Antibody variants against a putative acetyltransferase

The antibody Fv studied here covers a surface of a putative acetyltransferase made of helices, strand residues and neighbouring loops. All structures and binding outcomes below are computed, and none has been measured.

Target sequence: MEVIHDKVNNRFVINIDGLDSFVEYSLNEKEMNLYHTYTPPQLRGKGLAEKVVLSAIEYAKENSLKVIPSCSYVAVFMQRHPEYSELLK

Starting Fv: VH: EVQLVESGGGLVQPGGSLRLSCSASGFNFSHDEMHWVRQVPGKGLVWISFTNPYEEEIAYADSVRGRFIISRDNAKNTLYLEMNNLRGEDTAVYYCARGPGSLDDWGQGTLVTVSS VL: DIQLTQSPDSLAVSLGERATINCKSSQSLLGNVLLAKFFNWYQQRPGQPPRLLIHWVSNRASGVPDRFSGSGFGTDFTLTITSLQAEDVAIYYCQQFLDLIFTFGQGTKLEIK

Predicted starting complex, target first:
């Protein structure tokens, strides 16, 4: 299960059997705003949302971007992973 | 311009049911997280319930769990609160609000009165 | 459950003076900076719905005058209003978000002395 960074649609995505689990972002020169997460019901319980969000956060870290957690999943993820707290705007 | 307009409040007897609606405009409702918050007249704010855009993450305050059902219809830009087995302590103004982590926009509220 | 306790319950301040409202969390939000950032303040003027004033501990919401400021450390958070104006008469609420649960303080009523 490989996370793809879809720069055309501004999202990190895993596709399984034609179904997408993803996190969407908007970006400026210093900030990555993670504003929408979705995992289809058929794919729930497989840790896919965690994988796509983690990939987005690691990308932000590698590119010196601050993270704005504009959806509840990302907000709770950041609360549970204090090792990424320095990325918060 | 963001607008949230609650409706469906009124007088209901204890044990009764009521359904509140919140019509939304001026933002992408289908991508946003929505809440119900209530306020007993003259008292403080009490958070009631939350739903994400897909109803896959839903939370309730303990005081309403099992009696209230939050839902949404993204095609109609409408949030709902189904209230069952109403009690006197449920008398309040009910607000809908939007936002993750903070409540960025609020409606004007609708009054629910539970009384014999 | 997390409880937010505001102090004072009510406050009277002269026009042009400084008002300070405190909010204390029953659970430490410090342990990492992230947890502290999910802390907000709201204003409710008489007869109106609440309005977001401060989000992320210290960030003013759009359209909020810079006489409003927020700060916080550990379990202790503060809303400060400098140069108090007549339109600042309201009830102020702190609020915390943790694990999908939203908790409000009991409110602080601000009046003109």
């Amino acid at each position: 299960m490989e996370v793809i960074h879809d720069k055309v649609n501004n999202r990190f995505v895993i596709n399984i059997d034609g179904l997408d689990s993803f996190v969407e972002y908007s970006l400026n020169e210093k900030e990555m705003n993670l504003y929408h997460t979705y995992t289809p019901p058929q794919l729930r319980g497989k840790g896919l949302a965690e994988k796509v969000v983690l990939s987005a956060i690691e990308y932000a870290k590698e590119n010196s971007l601050k993270v704005i957690p504009s959806c509840s999943y990302v907000a709770v993820f950041m609360q549970r992973h204090p090792e990424y707290s320095e990325l918060l705007k | 311009e963001v607008q949230l307009v609650e409706s469906g409040g009124g007088l209901v007897q204890p044990g009764g049911s009521l359904r509140l609606s919140c019509s939304a405009s001026g933002f992408n409702f289908s991508h946003d997280e929505m809440h119900w918050v209530r306020q007993v007249p003259g008292k403080g704010l009490v958070w009631i319930s939350f739903t994400n855009p897909y109803e896959e993450e839903i939370a309730y305050a303990d005081s309403v769990r099992g009696r209230f059902i939050i839902s949404r219809d993204n095609a109609k830009n409408t949030l709902y609160l189904e209230m069952n087995n109403l009690r006197g302590e449920d008398t309040a103004v009910y607000y809908c609000a939007r936002g993750p982590g903070s409540l960025d926009d609020w409606g004007q509220g609708t009054l629910v009165t539970v009384s014999s | 459950d997390i409880q937010l306790t505001q102090s004072p319950d009510s406050l009277a301040v002269s026009l042009g003076e400084r008002a300070t409202i405190n909010c204390k969390s029953s659970q430490s939000l410090l342990g990492n900076v992230l947890l502290a950032k999910f802390f907000n303040w709201y204003q409710q003027r008489p007869g109106q719905p609440p309005r977001l004033l401060i989000h992320w501990v210290s960030n003013r919401a759009s359209g909020v005058p810079d006489r409003f400021s927020g700060s916080g450390f550990g379990t202790d958070f503060t809303l400060t209003i400098t140069s108090l104006q007549a339109e600042d008469v309201a009830i102020y609420y702190c609020q915390q978000f943790l694990d999908l649960i939203f908790t409000f303080g009991q409110g602080t009523k601000l009046e003109i002395k």

Numbering runs sequentially along each chain, not by an antibody convention. Each variant is compared with the parent sequence, the best design up to that point.

1. What follows from light-chain L34V and L100G, when Leu34 rests on target Met78, Gln79, Ser85 and Leu88, and Leu100 on target Val76? The variant underperforms in silico. It has no reliable pose, so lost hydrophobic contact is only a possible cause. The parent sequence stays.

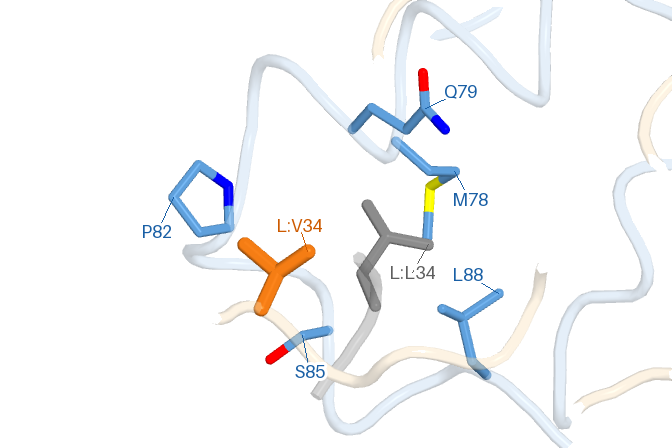
Light-chain L34V is overlaid on the earlier pose near target Met78, Gln79, Ser85 and Leu88, with the old side chain gray, the new one orange and target residues blue. Only one of the repeated predictions is pictured each time, with dashes for its possible hydrogen bonds; the description keeps to bonds found in a majority of the models.

2. How do heavy-chain E56D and P100F fare, given that Glu56 forms a salt bridge with target Arg44 and Pro100 lies against target Ser70 and Cys71? Predicted binding is essentially unchanged, and neither is kept. Asp56 trades the salt bridge for contact with target Tyr38 and a hydrogen bond to the target's Thr39 backbone, while Phe100 meets the same partners as proline. Heavy-chain Tyr54 and Glu57 lose hydrogen bonds, so gains and losses may cancel.

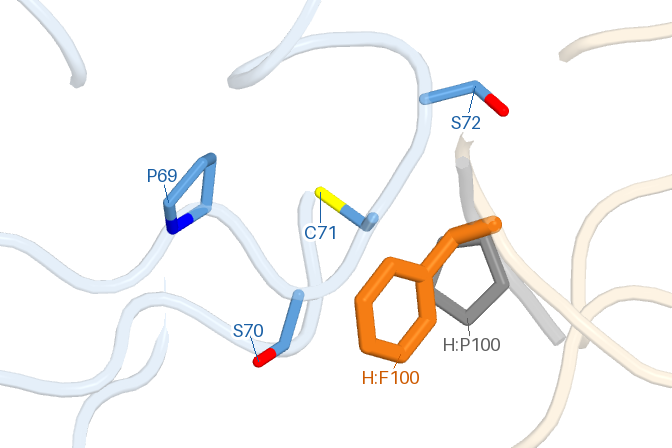
Heavy-chain P100F is shown beside target Pro69, Ser70, Cys71 and Ser72.

3. What about heavy-chain E33L with light-chain L34Y and F38M? Glu33 hydrogen-bonds to target Ser72, Leu34 lies in the target's Met78–Leu88 patch, and Phe38 covers target Pro69, Ala75 and Gln79. The combination is expected to reduce affinity and is dropped. No dependable pose emerges. Leucine cannot make glutamate's side-chain hydrogen bonds, but any of these replacements could be responsible.

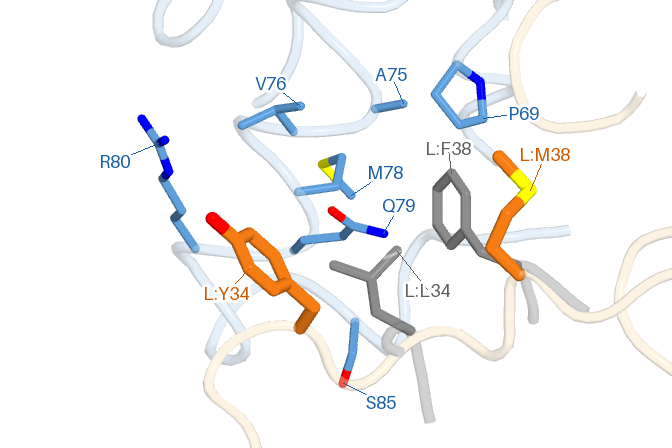
Light-chain L34Y and F38M are overlaid on the earlier pose near target Pro69, Ala75, Met78 and Gln79.

4. Where do light-chain V33L, F97N and L98Y lead? Val33 has no stable target contact, Phe97 sits against target Ala75, Val76 and Gln79, and Leu98 grazes that glutamine. The result is a predicted loss, and the parent sequence stands. The pose is uncertain, though removing a ring from a largely nonpolar helix face is a plausible cause.

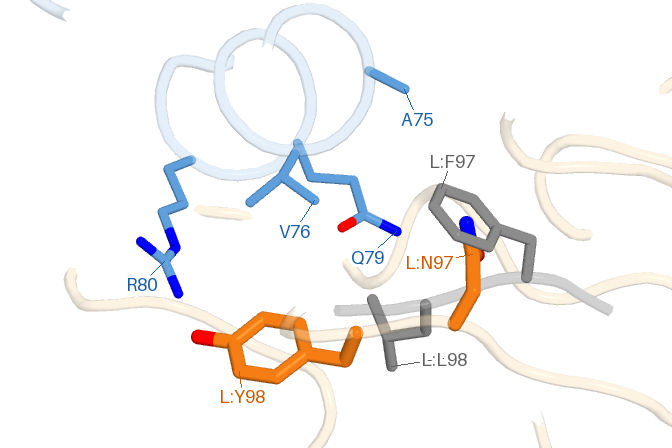
Light-chain F97N and L98Y appear with target Ala75, Val76, Gln79 and Arg80.

5. What if light-chain L34V, in the Met78–Leu88 patch, accompanies light-chain L100F, where leucine meets only target Val76? This variant outperforms in silico and becomes the parent sequence. Val34 keeps target Ser85 and Leu88, while Phe100 spreads across target Ser72, Tyr73 and Val76. Variant 1 differs only in having glycine at light-chain 100, so that position matters, probably because a ring covers more of the helix.

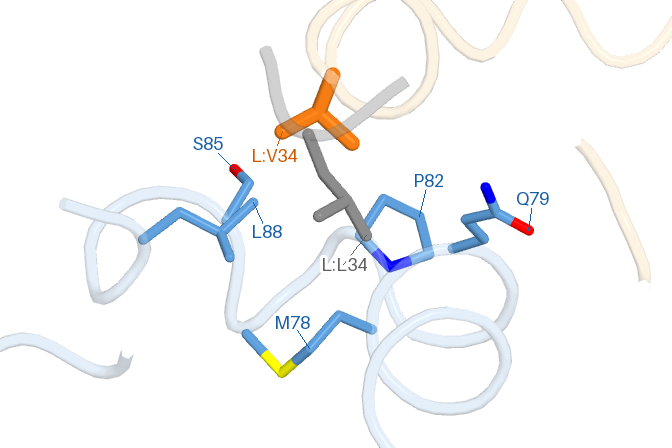
Light-chain L34V is shown with target Met78, Gln79, Ser85 and Leu88.

6. What do heavy-chain E56D and E57L do? Glu56 now bonds to both target Arg44 and the target's Thr39 backbone, while Glu57 only brushes target Tyr73. The pair is predicted to strengthen binding and is carried forward. Asp56 keeps the backbone bond and contacts target Tyr38 in place of Arg44. Leu57 settles on target Ser72 and Tyr73, where a nonpolar side chain may suit the ring better than a carboxylate.

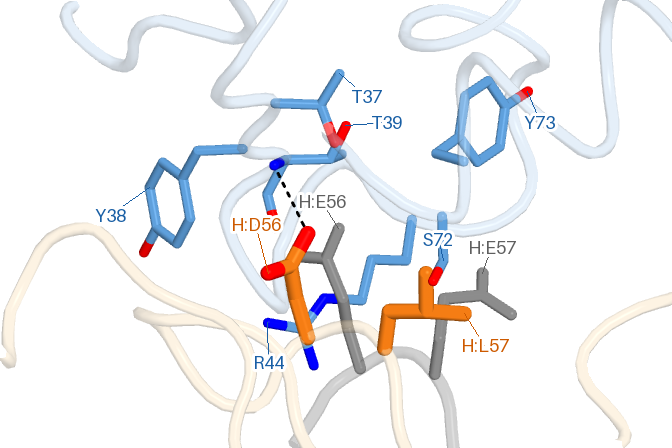
Heavy-chain E56D and E57L are drawn among target Tyr38, Thr39, Arg44, Ser72 and Tyr73.

7. How does the design respond to heavy-chain D56E and light-chain F100G, with Asp56 engaging target Tyr38 and Thr39, and Phe100 covering target Ser72, Tyr73 and Val76? A large predicted loss rules the variant out. No trustworthy pose is available to explain it. Glu56 served in earlier parent sequences, so suspicion falls mainly on the missing ring.

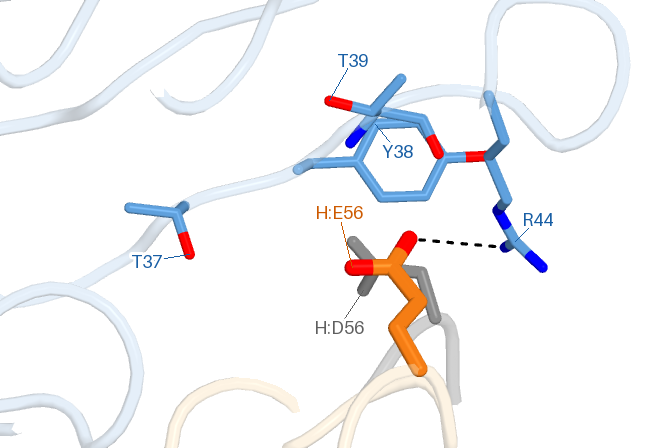
Heavy-chain D56E is seen near target Thr37, Tyr38, Thr39 and Arg44.

8. What happens when light-chain F100G, at the same helix site, is paired with light-chain V34L? Val34 currently touches target Met78, Gln79, Ser85 and Leu88. This is predicted to diminish binding sharply and is discarded. Leu34 shifts to target Pro82, and Gly100 hardly reaches target Val76. Heavy-chain Asp56 and light-chain Lys37 lose their hydrogen bonds to the target backbone, suggesting that the whole interface slips.

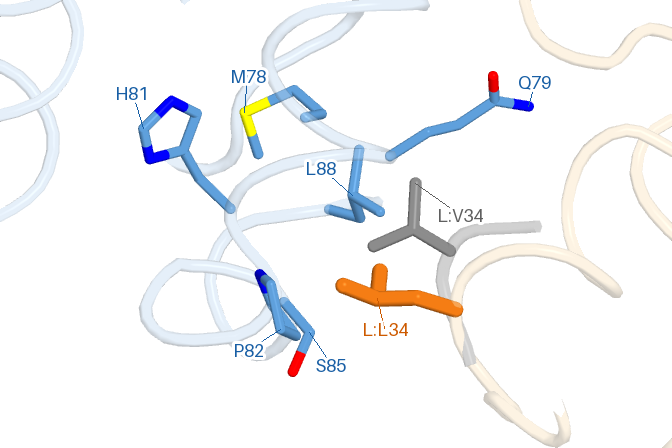
Light-chain V34L is shown near target Met78, Gln79, Pro82, Ser85 and Leu88.

9. What comes of heavy-chain F50A and E55D, when Phe50 presses on target Ser72 and Glu55 has no regular partner? The variant underperforms badly in silico and is set aside. Ala50 loses touch with the target, and Asp55 merely skims target Arg44. Heavy-chain Glu33 also stops packing on target Cys71 and Ser72, so the ring may support its neighbour, although F50A is not tested alone.

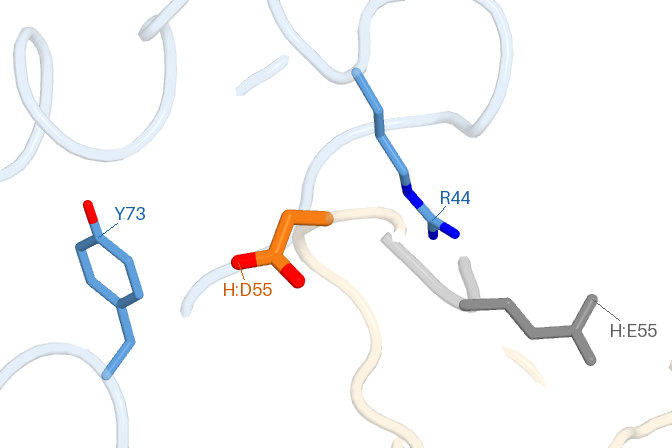
Heavy-chain E55D is shown near target Arg44 and Tyr73, with the earlier binder overlaid on the new pose.

10. What is the effect of light-chain V57L and L98Y, where Val57 makes no steady target contact and Leu98 grazes target Gln79? They are expected to enhance affinity, and both join the parent sequence. Leu57 stays clear of the target, Tyr98 still only grazes Gln79, and light-chain Lys37 loses contact with target Leu88. These contacts do not explain the gain.

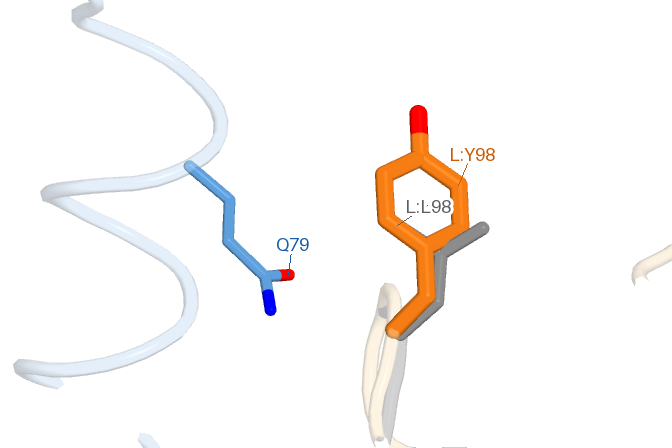
Light-chain L98Y is drawn beside target Gln79.

11. How do heavy-chain N52S and G101T combine with light-chain L29R? Asn52 brushes target Thr37, Gly101 brushes target Ser72, and Leu29 has no lasting target contact. The set is predicted to boost binding and is adopted. Ser52 and Arg29 have no steady target partners, while Thr101 lightly touches target Pro69, Ser72 and Ala75. Threonine may fill a small gap, but such faint contacts leave the cause open.

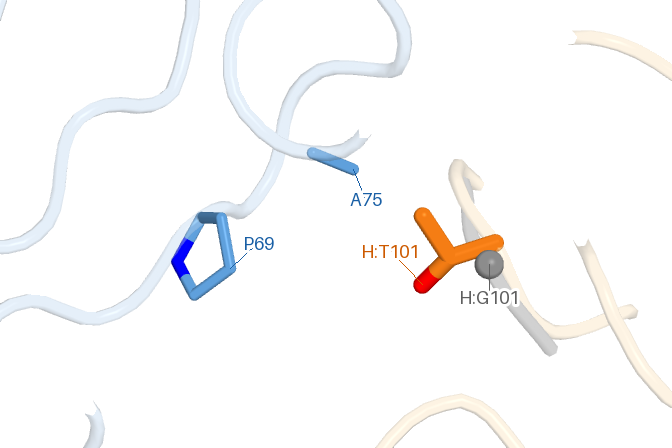
Heavy-chain G101T appears next to target Pro69 and Ala75.

12. What if heavy-chain D56E and light-chain V34L and F100L restore the starting residues? Asp56 holds target Tyr38 and Thr39, Val34 occupies the Met78–Leu88 patch, and Phe100 spans target Ser72, Tyr73 and Val76. The reversal is predicted to weaken binding, so the parent sequence remains. On the target, Glu56 touches only Arg44, Leu34 moves to Ser85 and Glu86, and Leu100 retains just Val76. Poorer fit at any of these sites could contribute.

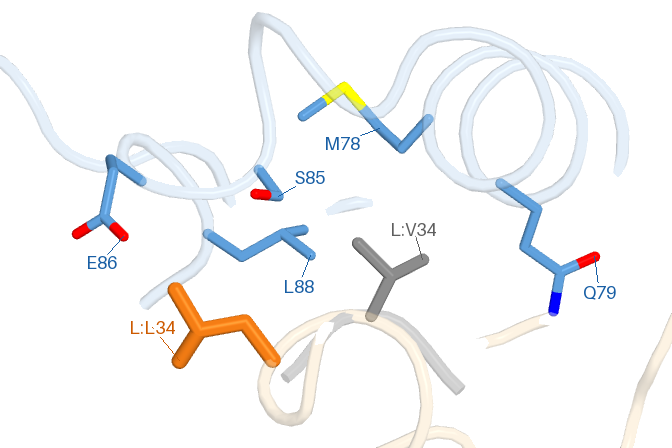
Light-chain V34L is shown with target Met78, Gln79, Ser85, Glu86 and Leu88.

13. How do light-chain F97N and F100G perform? Both rings lie on target Ser72 and Val76, with Phe97 also reaching target Ala75 and Phe100 target Tyr73. The variant underperforms in silico and is not kept. Asn97 preserves the hydrogen bond from its backbone to target Gln79 but loses the packing, and Gly100 scarcely meets Val76. The bond apparently cannot compensate for an uncovered helix face.

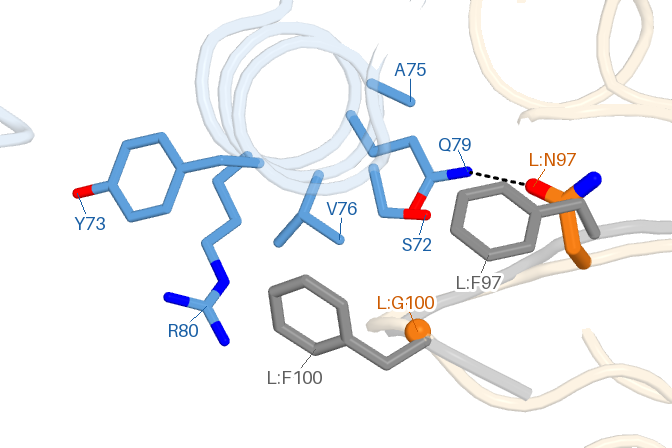
Light-chain F97N and F100G are drawn against target Ser72, Tyr73, Ala75, Val76 and Gln79.

14. What results from heavy-chain Y54H and P100M plus light-chain F100G? Tyr54 rests on target His36 and Tyr38, Pro100 on target Ser70 and Cys71, and Phe100 on the helix around target Tyr73. Affinity is expected to fall steeply, and the variant is rejected. His54 keeps only Tyr38, Met100 keeps proline's partners, and Gly100 makes almost no contact. The missing phenylalanine is again suspect, though the heavy-chain replacements may add to the cost.

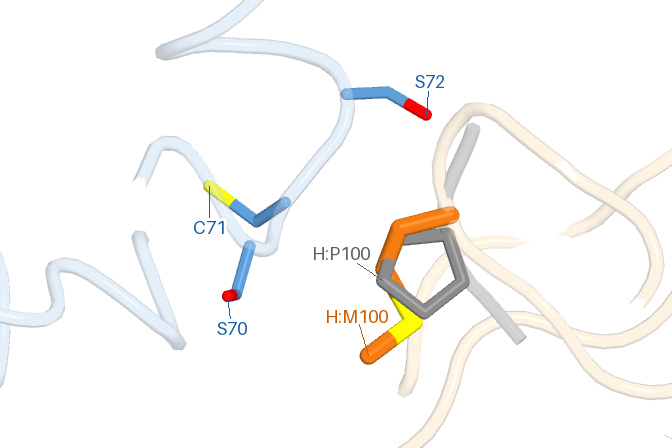
Heavy-chain P100M is shown beside target Ser70, Cys71 and Ser72.

15. What do heavy-chain D56I and light-chain D99H bring, when Asp56 hydrogen-bonds to the target's Thr39 backbone and Asp99 forms a salt bridge with target Arg80? They give a predicted loss and are left behind. Ile56 contacts target Tyr38 and Arg44 without the hydrogen bond. His99 keeps the bond from its backbone to target Gln79 but loses the salt bridge. Either carboxylate, or both, probably helps hold the interface.

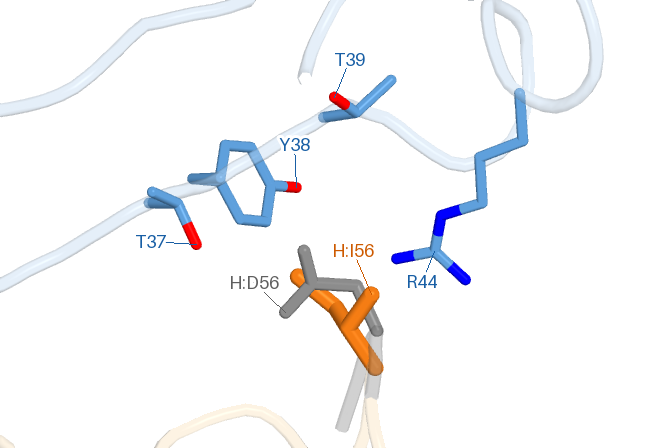
Heavy-chain D56I appears among target Thr37, Tyr38, Thr39 and Arg44.

The best design overall is variant 11, which far outperforms the start in silico and has a confidently modelled interface. It carries heavy-chain N52S, E56D, E57L and G101T, and light-chain L29R, L34V, V57L, L98Y and L100F.

Final Fv: VH: EVQLVESGGGLVQPGGSLRLSCSASGFNFSHDEMHWVRQVPGKGLVWISFTSPYEDLIAYADSVRGRFIISRDNAKNTLYLEMNNLRGEDTAVYYCARGPTSLDDWGQGTLVTVSS VL: DIQLTQSPDSLAVSLGERATINCKSSQSRLGNVVLAKFFNWYQQRPGQPPRLLIHWLSNRASGVPDRFSGSGFGTDFTLTITSLQAEDVAIYYCQQFYDFIFTFGQGTKLEIK

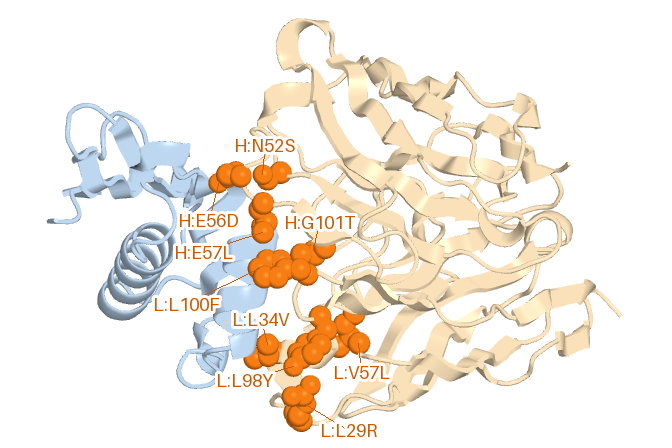
The final complex has the target in pale blue, the binder in pale orange and the side chains that differ from the start as orange spheres.

The predictions favor broad nonpolar cover of the target's Ser72–Gln79 helix face, by phenylalanines at light-chain 38, 97 and 100 and heavy-chain 50, and leucine at heavy-chain 57. Alongside, they favor compact valine at light-chain 34 in the Met78–Leu88 patch and tyrosine at heavy-chain 54 over target His36 and Tyr38. The preferred polar anchors are acidic: heavy-chain Glu33 for target Ser72, heavy-chain Asp56 for the target's Thr39 backbone, and light-chain Asp99 for target Arg80. A salt bridge to target Arg44 appears dispensable.

The models argue against removing these carboxylates or swapping the rings for small or polar residues. Because replacements always come in groups, most of these preferences are inferences. The best supported is to keep a large hydrophobic side chain at light-chain 100, where every variant with glycine is predicted to bind more weakly than its parent sequence.